User: The target is the RCK N-terminal domain of probable potassium channel protein 2 from Methanocaldococcus jannaschii: KDHYIICGYGRLGKVVGEKFIEENIPFIAIDINEDVLKEEYEKYPDKFLYIVGDAKKEEVLKKAKIDKAKGLIATLPSDADNVFLTLTARELNPNILITAKADEKEAIRKLKIAGANRVVS

The starting binder is an antibody Fv: VH: EVQLVQSGAEVKKPGSSVKVSCKASGYSFIIAIISWVRQAPGQGLEWMGEIFPILDLKYYAQKFQGRVTITADESTSTAYMELSSLRSEDTAVYYCARLSESSPTAFDYWGQGTLVTVSS VL: NFMLTQPHSVSESPGKTVTISCTRSSGSIGSNSVQWYQQRPGSAPTTVIYRDDERPSGVPDRFSGSIDSSSNSASLTISGLKTEDEADYYCQSWDNLLYTTVFGGGTKLTVL

Where does it sit on the target?

Expert: It covers a hydrophobic patch that includes target Y4, F20, I25 and L97, bordered by the charged K19, K70 and R118. Heavy-chain loops cover the patch, while the light chain reaches target N95, K112 and N117. Both chains gather around target R118. Numbering runs sequentially along each chain. Every structure and effect here comes from a computational prediction, with nothing measured in a lab.

User: What does light-chain R to S at position 51 do?

Expert: R51, in CDR-L2, rests against target N95. Predicted binding is far weaker with serine, and the mutant has no reliable placement on the target. Serine may be too short to reach N95.

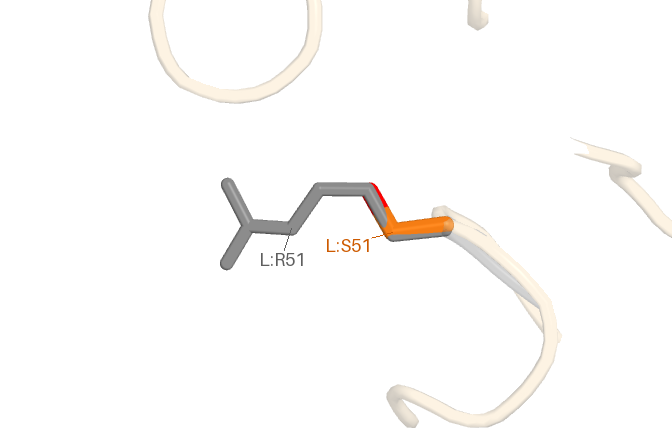
Light-chain R to S at position 51, with the parent overlaid on the new pose, shows the old side chain in gray and the new in orange, with no target residue (blue in close-ups) near enough to draw. Only one of the repeated predictions is pictured each time, with dashes for its possible hydrogen bonds; a bond that most other predictions lack is treated as absent in the text.

User: And heavy-chain I to V at position 54?

Expert: I54, in CDR-H2, lies against K19 and F20 on a target helix. The mutation is predicted to destabilize the complex greatly, leaving the pose uncertain. The lost methyl group may matter in this particular parent sequence, though the contacts do not explain so large an effect.

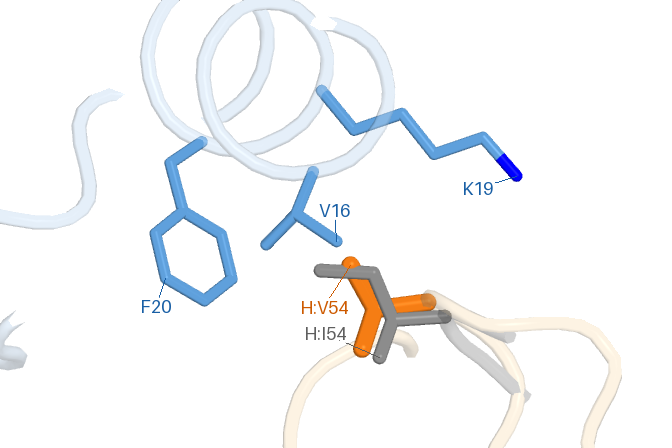
Heavy-chain I to V at position 54 is shown beside target V16, K19 and F20.

User: What about light-chain N to Q at position 96 together with Y to L at position 99?

Expert: Both sit in CDR-L3. N96 only grazes target K112, while Y99 contacts target K112, N117 and R118 and hydrogen bonds to the backbone of the latter two. The pair is predicted to stabilize the complex, and this mutant becomes the parent sequence. Q96 hydrogen bonds to the backbone of target K112 and A116. L99 stays against K112 and N117 but gives up the tyrosine's hydrogen bonds. Glutamine's extra length plausibly brings its amide within reach of the backbone, although neither mutation can be credited alone.

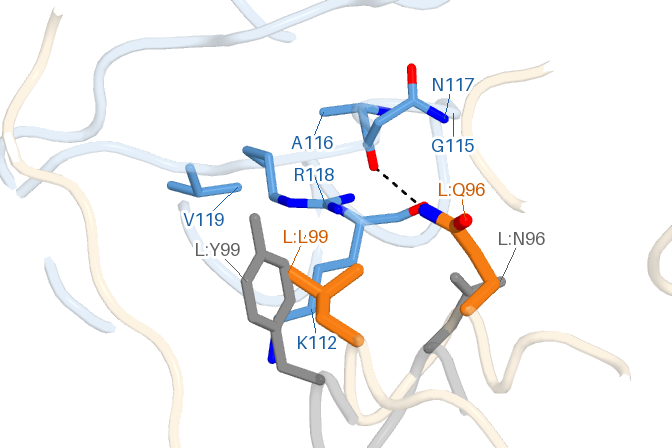
Light-chain N to Q at position 96 and Y to L at position 99 appear with target K112, A116, N117 and R118.

User: How does heavy-chain E to D at position 101 fare?

Expert: E101, in CDR-H3, lies against target K70 and forms a salt bridge with it. Predicted binding is essentially unchanged, so the parent sequence stays. Aspartate keeps both interactions, though heavy-chain L55 loses contact with target T99. The flexible lysine can probably meet an acid of either length.

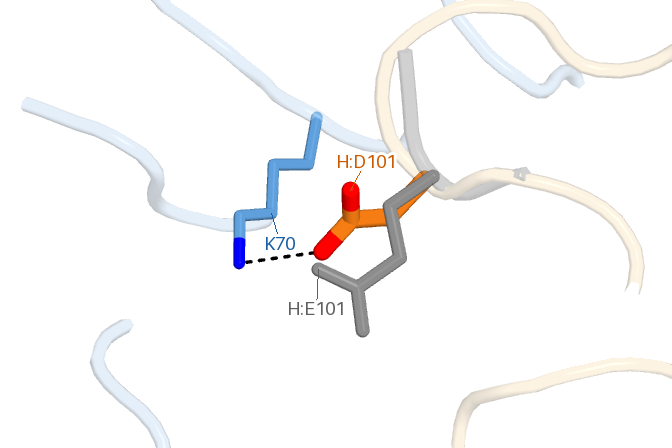
Heavy-chain E to D at position 101 is shown with target K70.

User: Suppose the heavy chain takes I to F at position 31 and E to Q at position 50.

Expert: I31, in CDR-H1, nestles among target Y4, F20 and I25, and E50 forms a salt bridge with target R118. This mutant has much weaker predicted binding and no dependable pose. The ring may crowd the patch, and glutamine removes the charge facing R118, but either could be responsible.

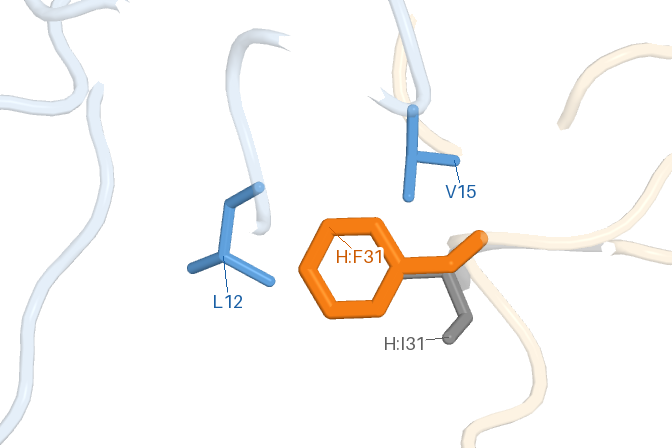
Heavy-chain I to F at position 31 appears near target L12 and V15, with the parent overlaid on the new pose.

User: What happens with heavy-chain F to N at position 52 plus light-chain R to Y at position 51?

Expert: F52, in CDR-H2, touches target L97, and R51 touches target N95. Together the mutations are predicted to destabilize the complex. Y51 still meets N95, but N52 only brushes target T99. Heavy-chain P104 also loses target L97, while heavy-chain I30 gains target F20. Uncovering the hydrophobic L97 is a likely cost, though the tyrosine may contribute.

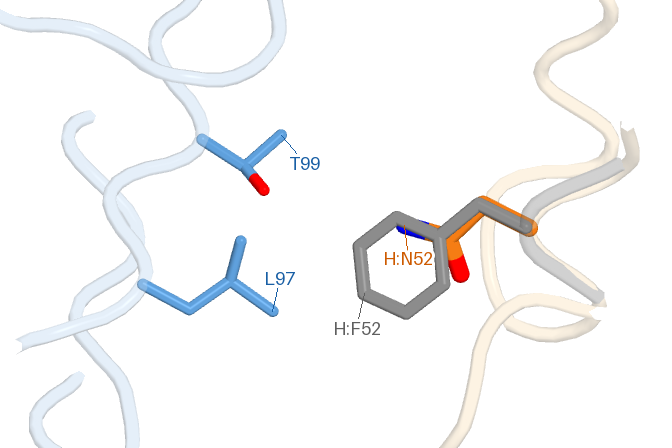
Heavy-chain F to N at position 52 is drawn with target L97 and T99.

User: And heavy-chain E to P at position 101 with light-chain L to M at position 97?

Expert: E101 pairs with target K70, and light-chain L97 makes a backbone hydrogen bond to target K112. Predicted binding is weaker. M97 keeps that bond and adds contact with target R109 and I113, but proline hardly reaches K70. Heavy-chain I31, Y59 and P104 lose their packing against target Y4, R118 and N117, respectively. The missing salt bridge or a more constrained loop may outweigh whatever methionine adds.

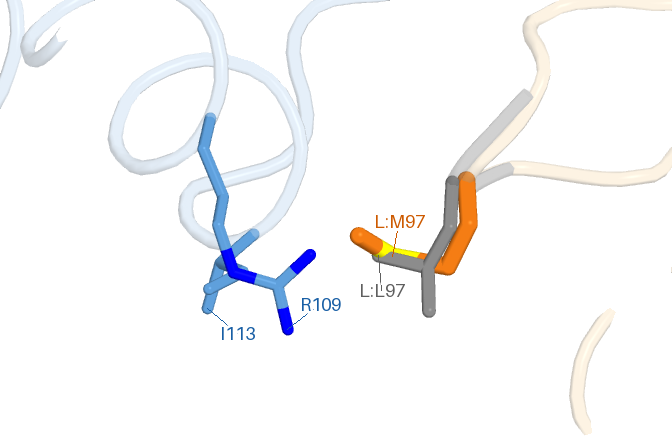
Light-chain L to M at position 97 is shown beside target R109 and I113.

User: What about heavy-chain E to Y at position 50 and light-chain Q to E at position 96?

Expert: E50 pairs with target R118, while Q96 hydrogen bonds to the backbone of target K112 and A116. A large destabilization is predicted, with no trustworthy pose. Tyrosine cannot form the salt bridge, and glutamate cannot donate hydrogen bonds to backbone carbonyls, so both mutations are plausible causes.

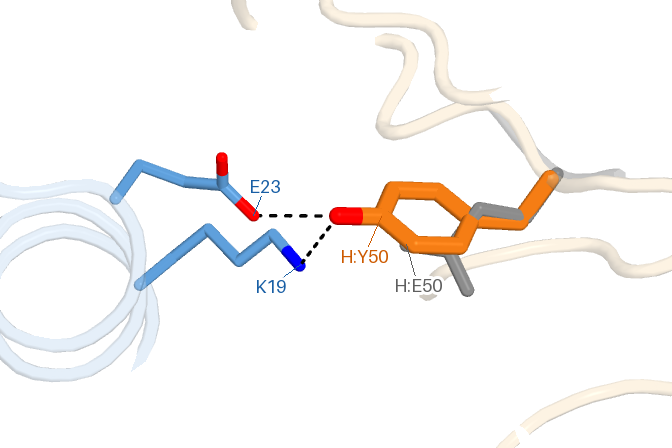
Heavy-chain E to Y at position 50 appears near target K19 and E23, with the parent overlaid on the new pose.

User: What does heavy-chain Y to F at position 59 do?

Expert: Y59, in CDR-H2, lies along target R118 and hydrogen bonds to the backbone of target V119. The mutation is predicted to destabilize the complex. The ring still meets R118, but the hydrogen bond is gone. Heavy-chain I30, L55 and L57 lose target K19, T99 and R118, respectively, while light-chain L99 gains R118. The hydroxyl probably helps hold the loop against the target strand.

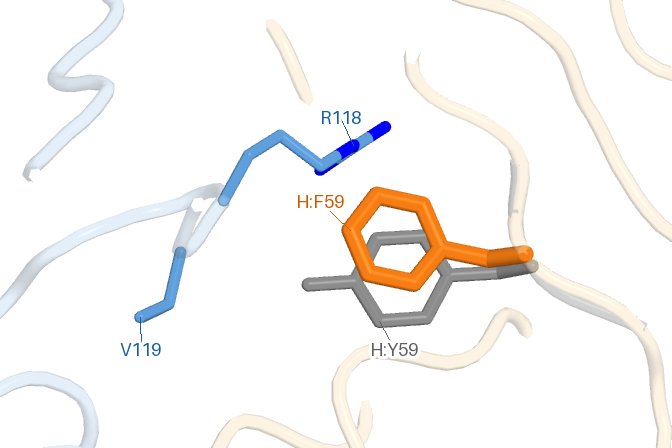
Heavy-chain Y to F at position 59 is drawn with target R118 and V119.

User: How about light-chain Q to W at position 96?

Expert: Q96 bonds to the target backbone at K112 and A116. With tryptophan, predicted binding is far weaker and the antibody's placement is unresolved. The bulky indole likely cannot fit where the slender amide does or reproduce its hydrogen bonds.

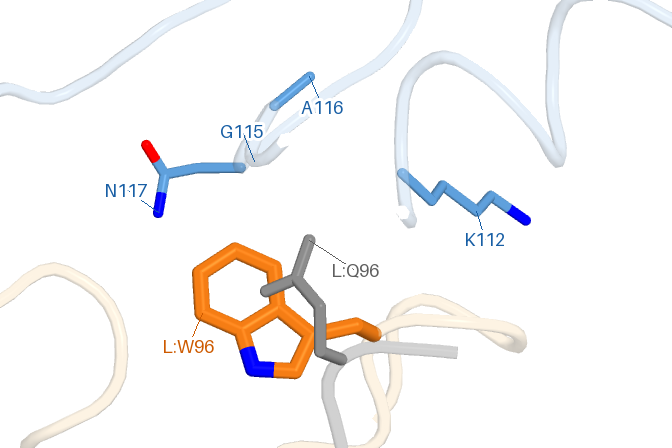
Light-chain Q to W at position 96 is shown with target K112, G115, A116 and N117.

User: And heavy-chain I to M at position 31 with F to Q at position 52?

Expert: I31 contacts target Y4, F20 and I25, and F52 covers target L97. This pair weakens predicted binding. M31 trades I25 for target I73, and Q52 leaves L97 to hydrogen bond with target T99. Nearby contacts shuffle too: heavy-chain I30 replaces I54 on target F20, heavy-chain L55 moves from target T99 to V16, and light-chain R51 gains a hydrogen bond to target N95. The new polar bonds seem not to repay the disturbed packing, though the two mutations cannot be separated here.

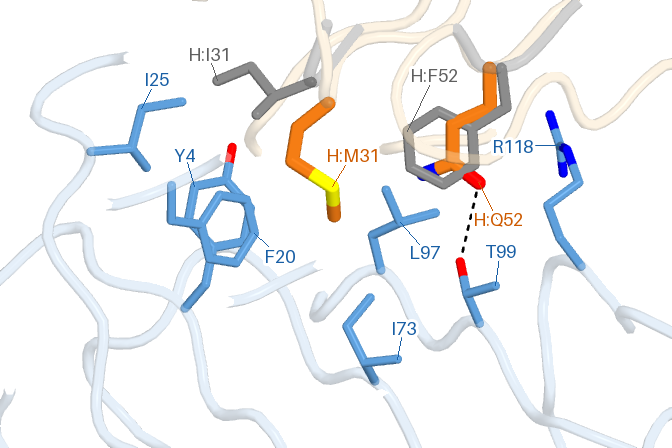
Heavy-chain I to M at position 31 and F to Q at position 52 appear with target Y4, F20, I25, I73, L97 and T99.

User: What about heavy-chain I to L at position 31 by itself?

Expert: The parent's isoleucine sits among target Y4, F20 and I25. Even this isomer is predicted to destabilize the complex severely, and no convincing pose emerges. Hydrophobicity hardly changes, which suggests that the site is sensitive to shape and suits isoleucine's branching near the backbone.

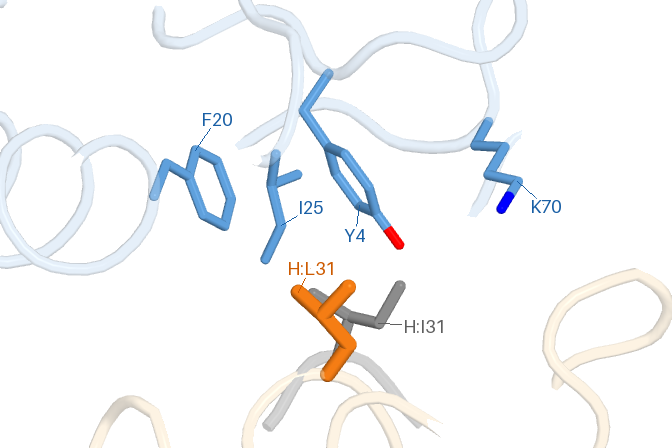
Heavy-chain I to L at position 31 is drawn with target Y4, F20, I25 and K70.

User: What if heavy-chain I to V at position 54 comes with light-chain D to N at position 52?

Expert: In this parent sequence I54 touches target V16, K19 and F20, while D52, in CDR-L2, has no consistent target contact. Predicted binding stays about level, and the mutations are not kept. V54 contacts K19 and F20 and makes a backbone hydrogen bond to K19, while N52 still has no steady partner. Heavy-chain I30, I31 and L55 gain target F20, K70 and L12, respectively, and light-chain L99 loses target N117. Valine's earlier cost thus seems to depend on context, either the changed CDR-L3 or the accompanying mutation.

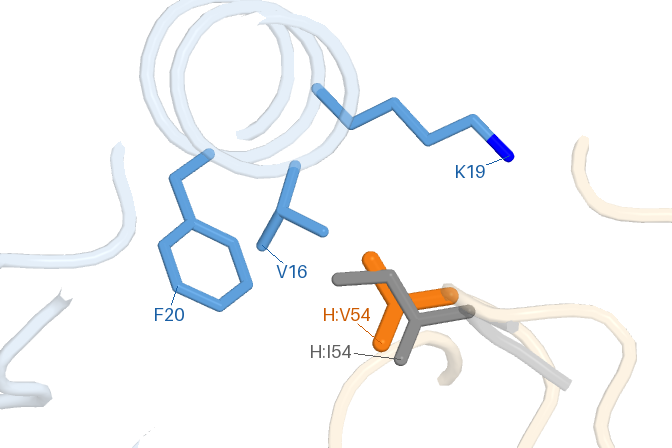
Heavy-chain I to V at position 54 appears with target V16, K19 and F20.

User: How does heavy-chain F to V at position 52 fare?

Expert: F52 rests on target L97. Predicted binding falls sharply, and the mutant cannot be placed with confidence. Valine is hydrophobic too, but probably too short to fill the ring's space over the target strand.

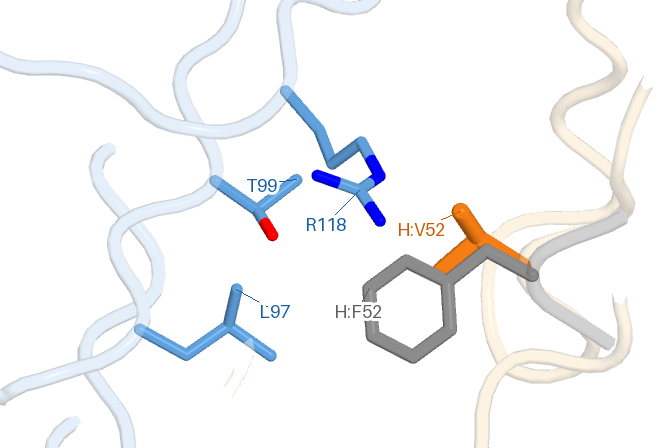
Heavy-chain F to V at position 52 is shown with target L97, T99 and R118.

User: And heavy-chain F to Y at position 52?

Expert: This adds a hydroxyl to the ring lying on target L97. Predicted binding is slightly weaker. Y52 keeps that contact, but heavy-chain I30 loses target K19 and heavy-chain P104 loses target N117. The ring appears to supply most of what is needed, with the hydroxyl perhaps nudging the fit.

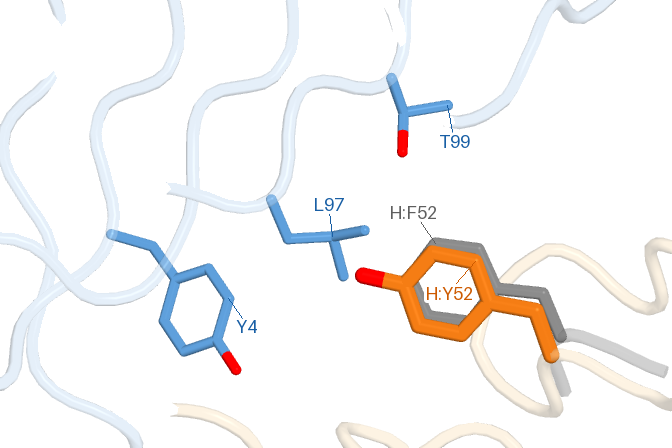
Heavy-chain F to Y at position 52 is drawn beside target Y4, L97 and T99.

User: What does heavy-chain L to S at position 55 do?

Expert: L55, in CDR-H2, leans on target T99. Serine is predicted to destabilize the complex greatly, leaving no settled pose. A small polar side chain likely leaves the nonpolar surface nearby unfilled.

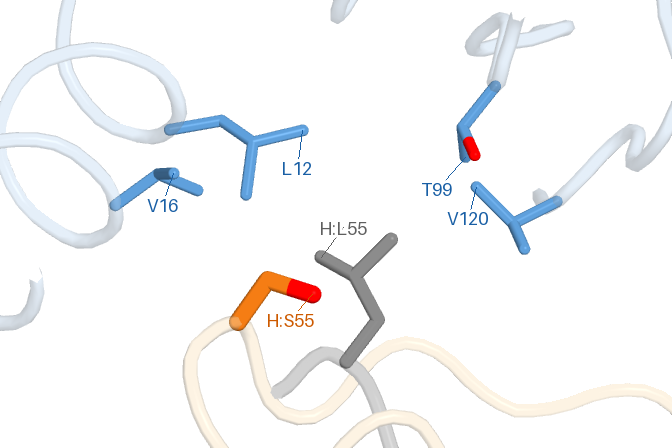
Heavy-chain L to S at position 55 appears with target L12, V16, T99 and V120.

User: And heavy-chain L to F at position 55?

Expert: Again the starting contact is leucine against target T99. Predicted binding is stronger, and F55 joins the parent sequence. The ring keeps T99 and also reaches target L12, V16, I73 and V120. It appears to fill a hydrophobic pocket between helix and strands that leucine only partly occupies, which also fits the serine result.

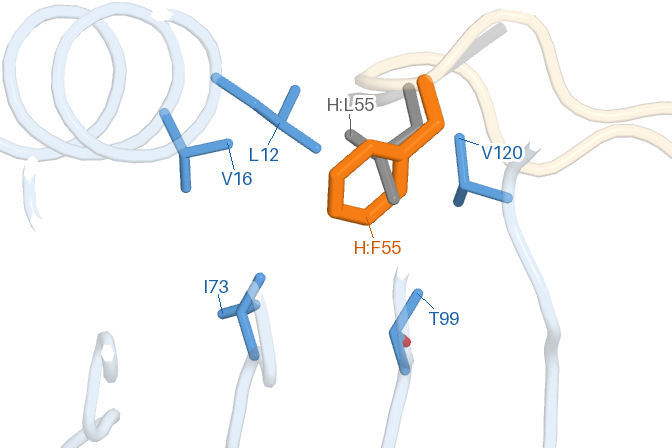
Heavy-chain L to F at position 55 appears with target L12, V16, I73, T99 and V120.

User: What about heavy-chain L to I at position 99?

Expert: This CDR-H3 leucine makes only glancing contact with target R118. Isoleucine is predicted to stabilize the complex slightly and is carried forward. It touches R118 just as lightly, so the contacts do not explain the gain.

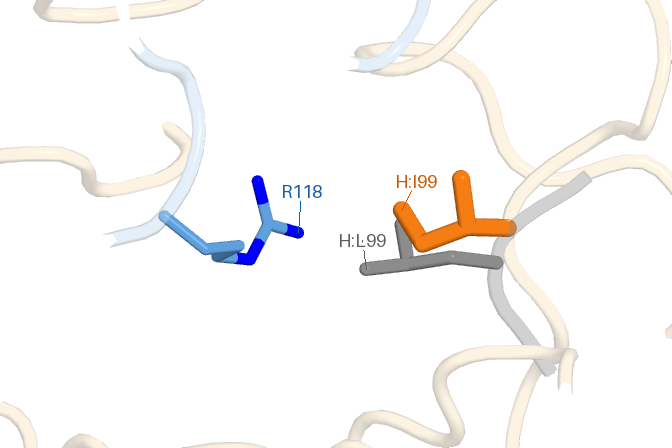
Heavy-chain L to I at position 99 is shown with target R118.

User: What happens with heavy-chain S to R at position 102 and light-chain L to P at position 97?

Expert: S102 skims target N95, and light-chain L97 now only brushes target K112. There is no appreciable change in predicted binding, so the parent sequence stands. R102 remains marginal at N95, P97 makes a backbone hydrogen bond to K112, and heavy-chain F52 gains contact with target R118. Both mutated side chains may be too peripheral to matter much, though opposing effects could also cancel.

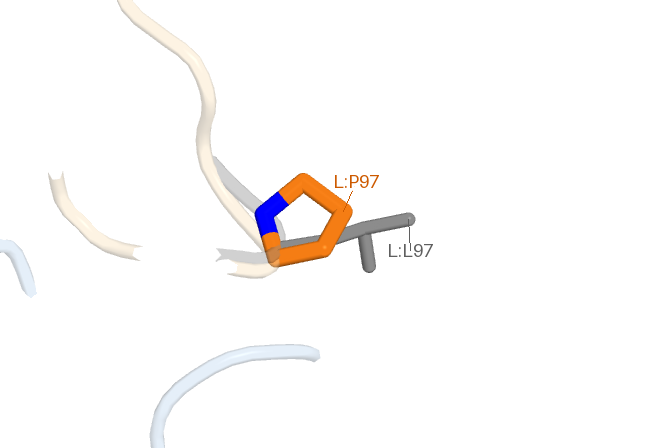
Light-chain L to P at position 97 is shown with no target residue near enough to draw.

User: Which sequence comes out best overall?

Expert: It carries light-chain N to Q at position 96 and Y to L at position 99, plus heavy-chain L to F at position 55 and L to I at position 99. Its predicted binding is far stronger than the starting antibody's, and its interface is modelled with confidence.

The sequence is: VH: EVQLVQSGAEVKKPGSSVKVSCKASGYSFIIAIISWVRQAPGQGLEWMGEIFPIFDLKYYAQKFQGRVTITADESTSTAYMELSSLRSEDTAVYYCARISESSPTAFDYWGQGTLVTVSS VL: NFMLTQPHSVSESPGKTVTISCTRSSGSIGSNSVQWYQQRPGSAPTTVIYRDDERPSGVPDRFSGSIDSSSNSASLTISGLKTEDEADYYCQSWDQLLLTTVFGGGTKLTVL

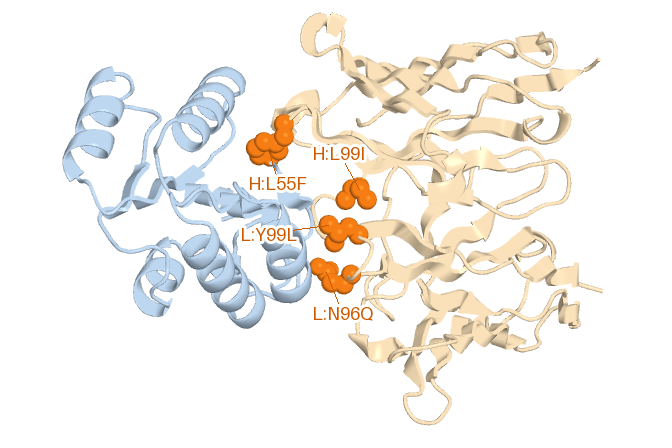
The whole final complex shows the target in pale blue and the binder in pale orange, with side chains that differ from the start as orange spheres.

User: What does this target want from a binder?

Expert: The predictions favor a closely fitted hydrophobic center on the heavy chain: isoleucine at 31 against target Y4, F20 and I25, phenylalanine at 52 over target L97, and phenylalanine at 55 in the pocket lined by target V16, I73, T99 and V120. Isoleucine is the safer choice at heavy-chain 54, where valine is tolerated in only one context.

Around that center, they favor hydrogen bonds to the target backbone from heavy-chain Y59 and light-chain Q96, the latter introduced alongside light-chain L99. They also favor an acid of either length at heavy-chain 101 for target K70, and keeping light-chain R51 against target N95. Heavy-chain E50 looks worth keeping for target R118, though it is only ever changed alongside another residue.

They disfavor small or polar replacements at heavy-chain 52 and 55, reshaping heavy-chain 31, removing the hydroxyl at heavy-chain 59, shortening light-chain 51 to serine, and placing a bulky ring at light-chain 96.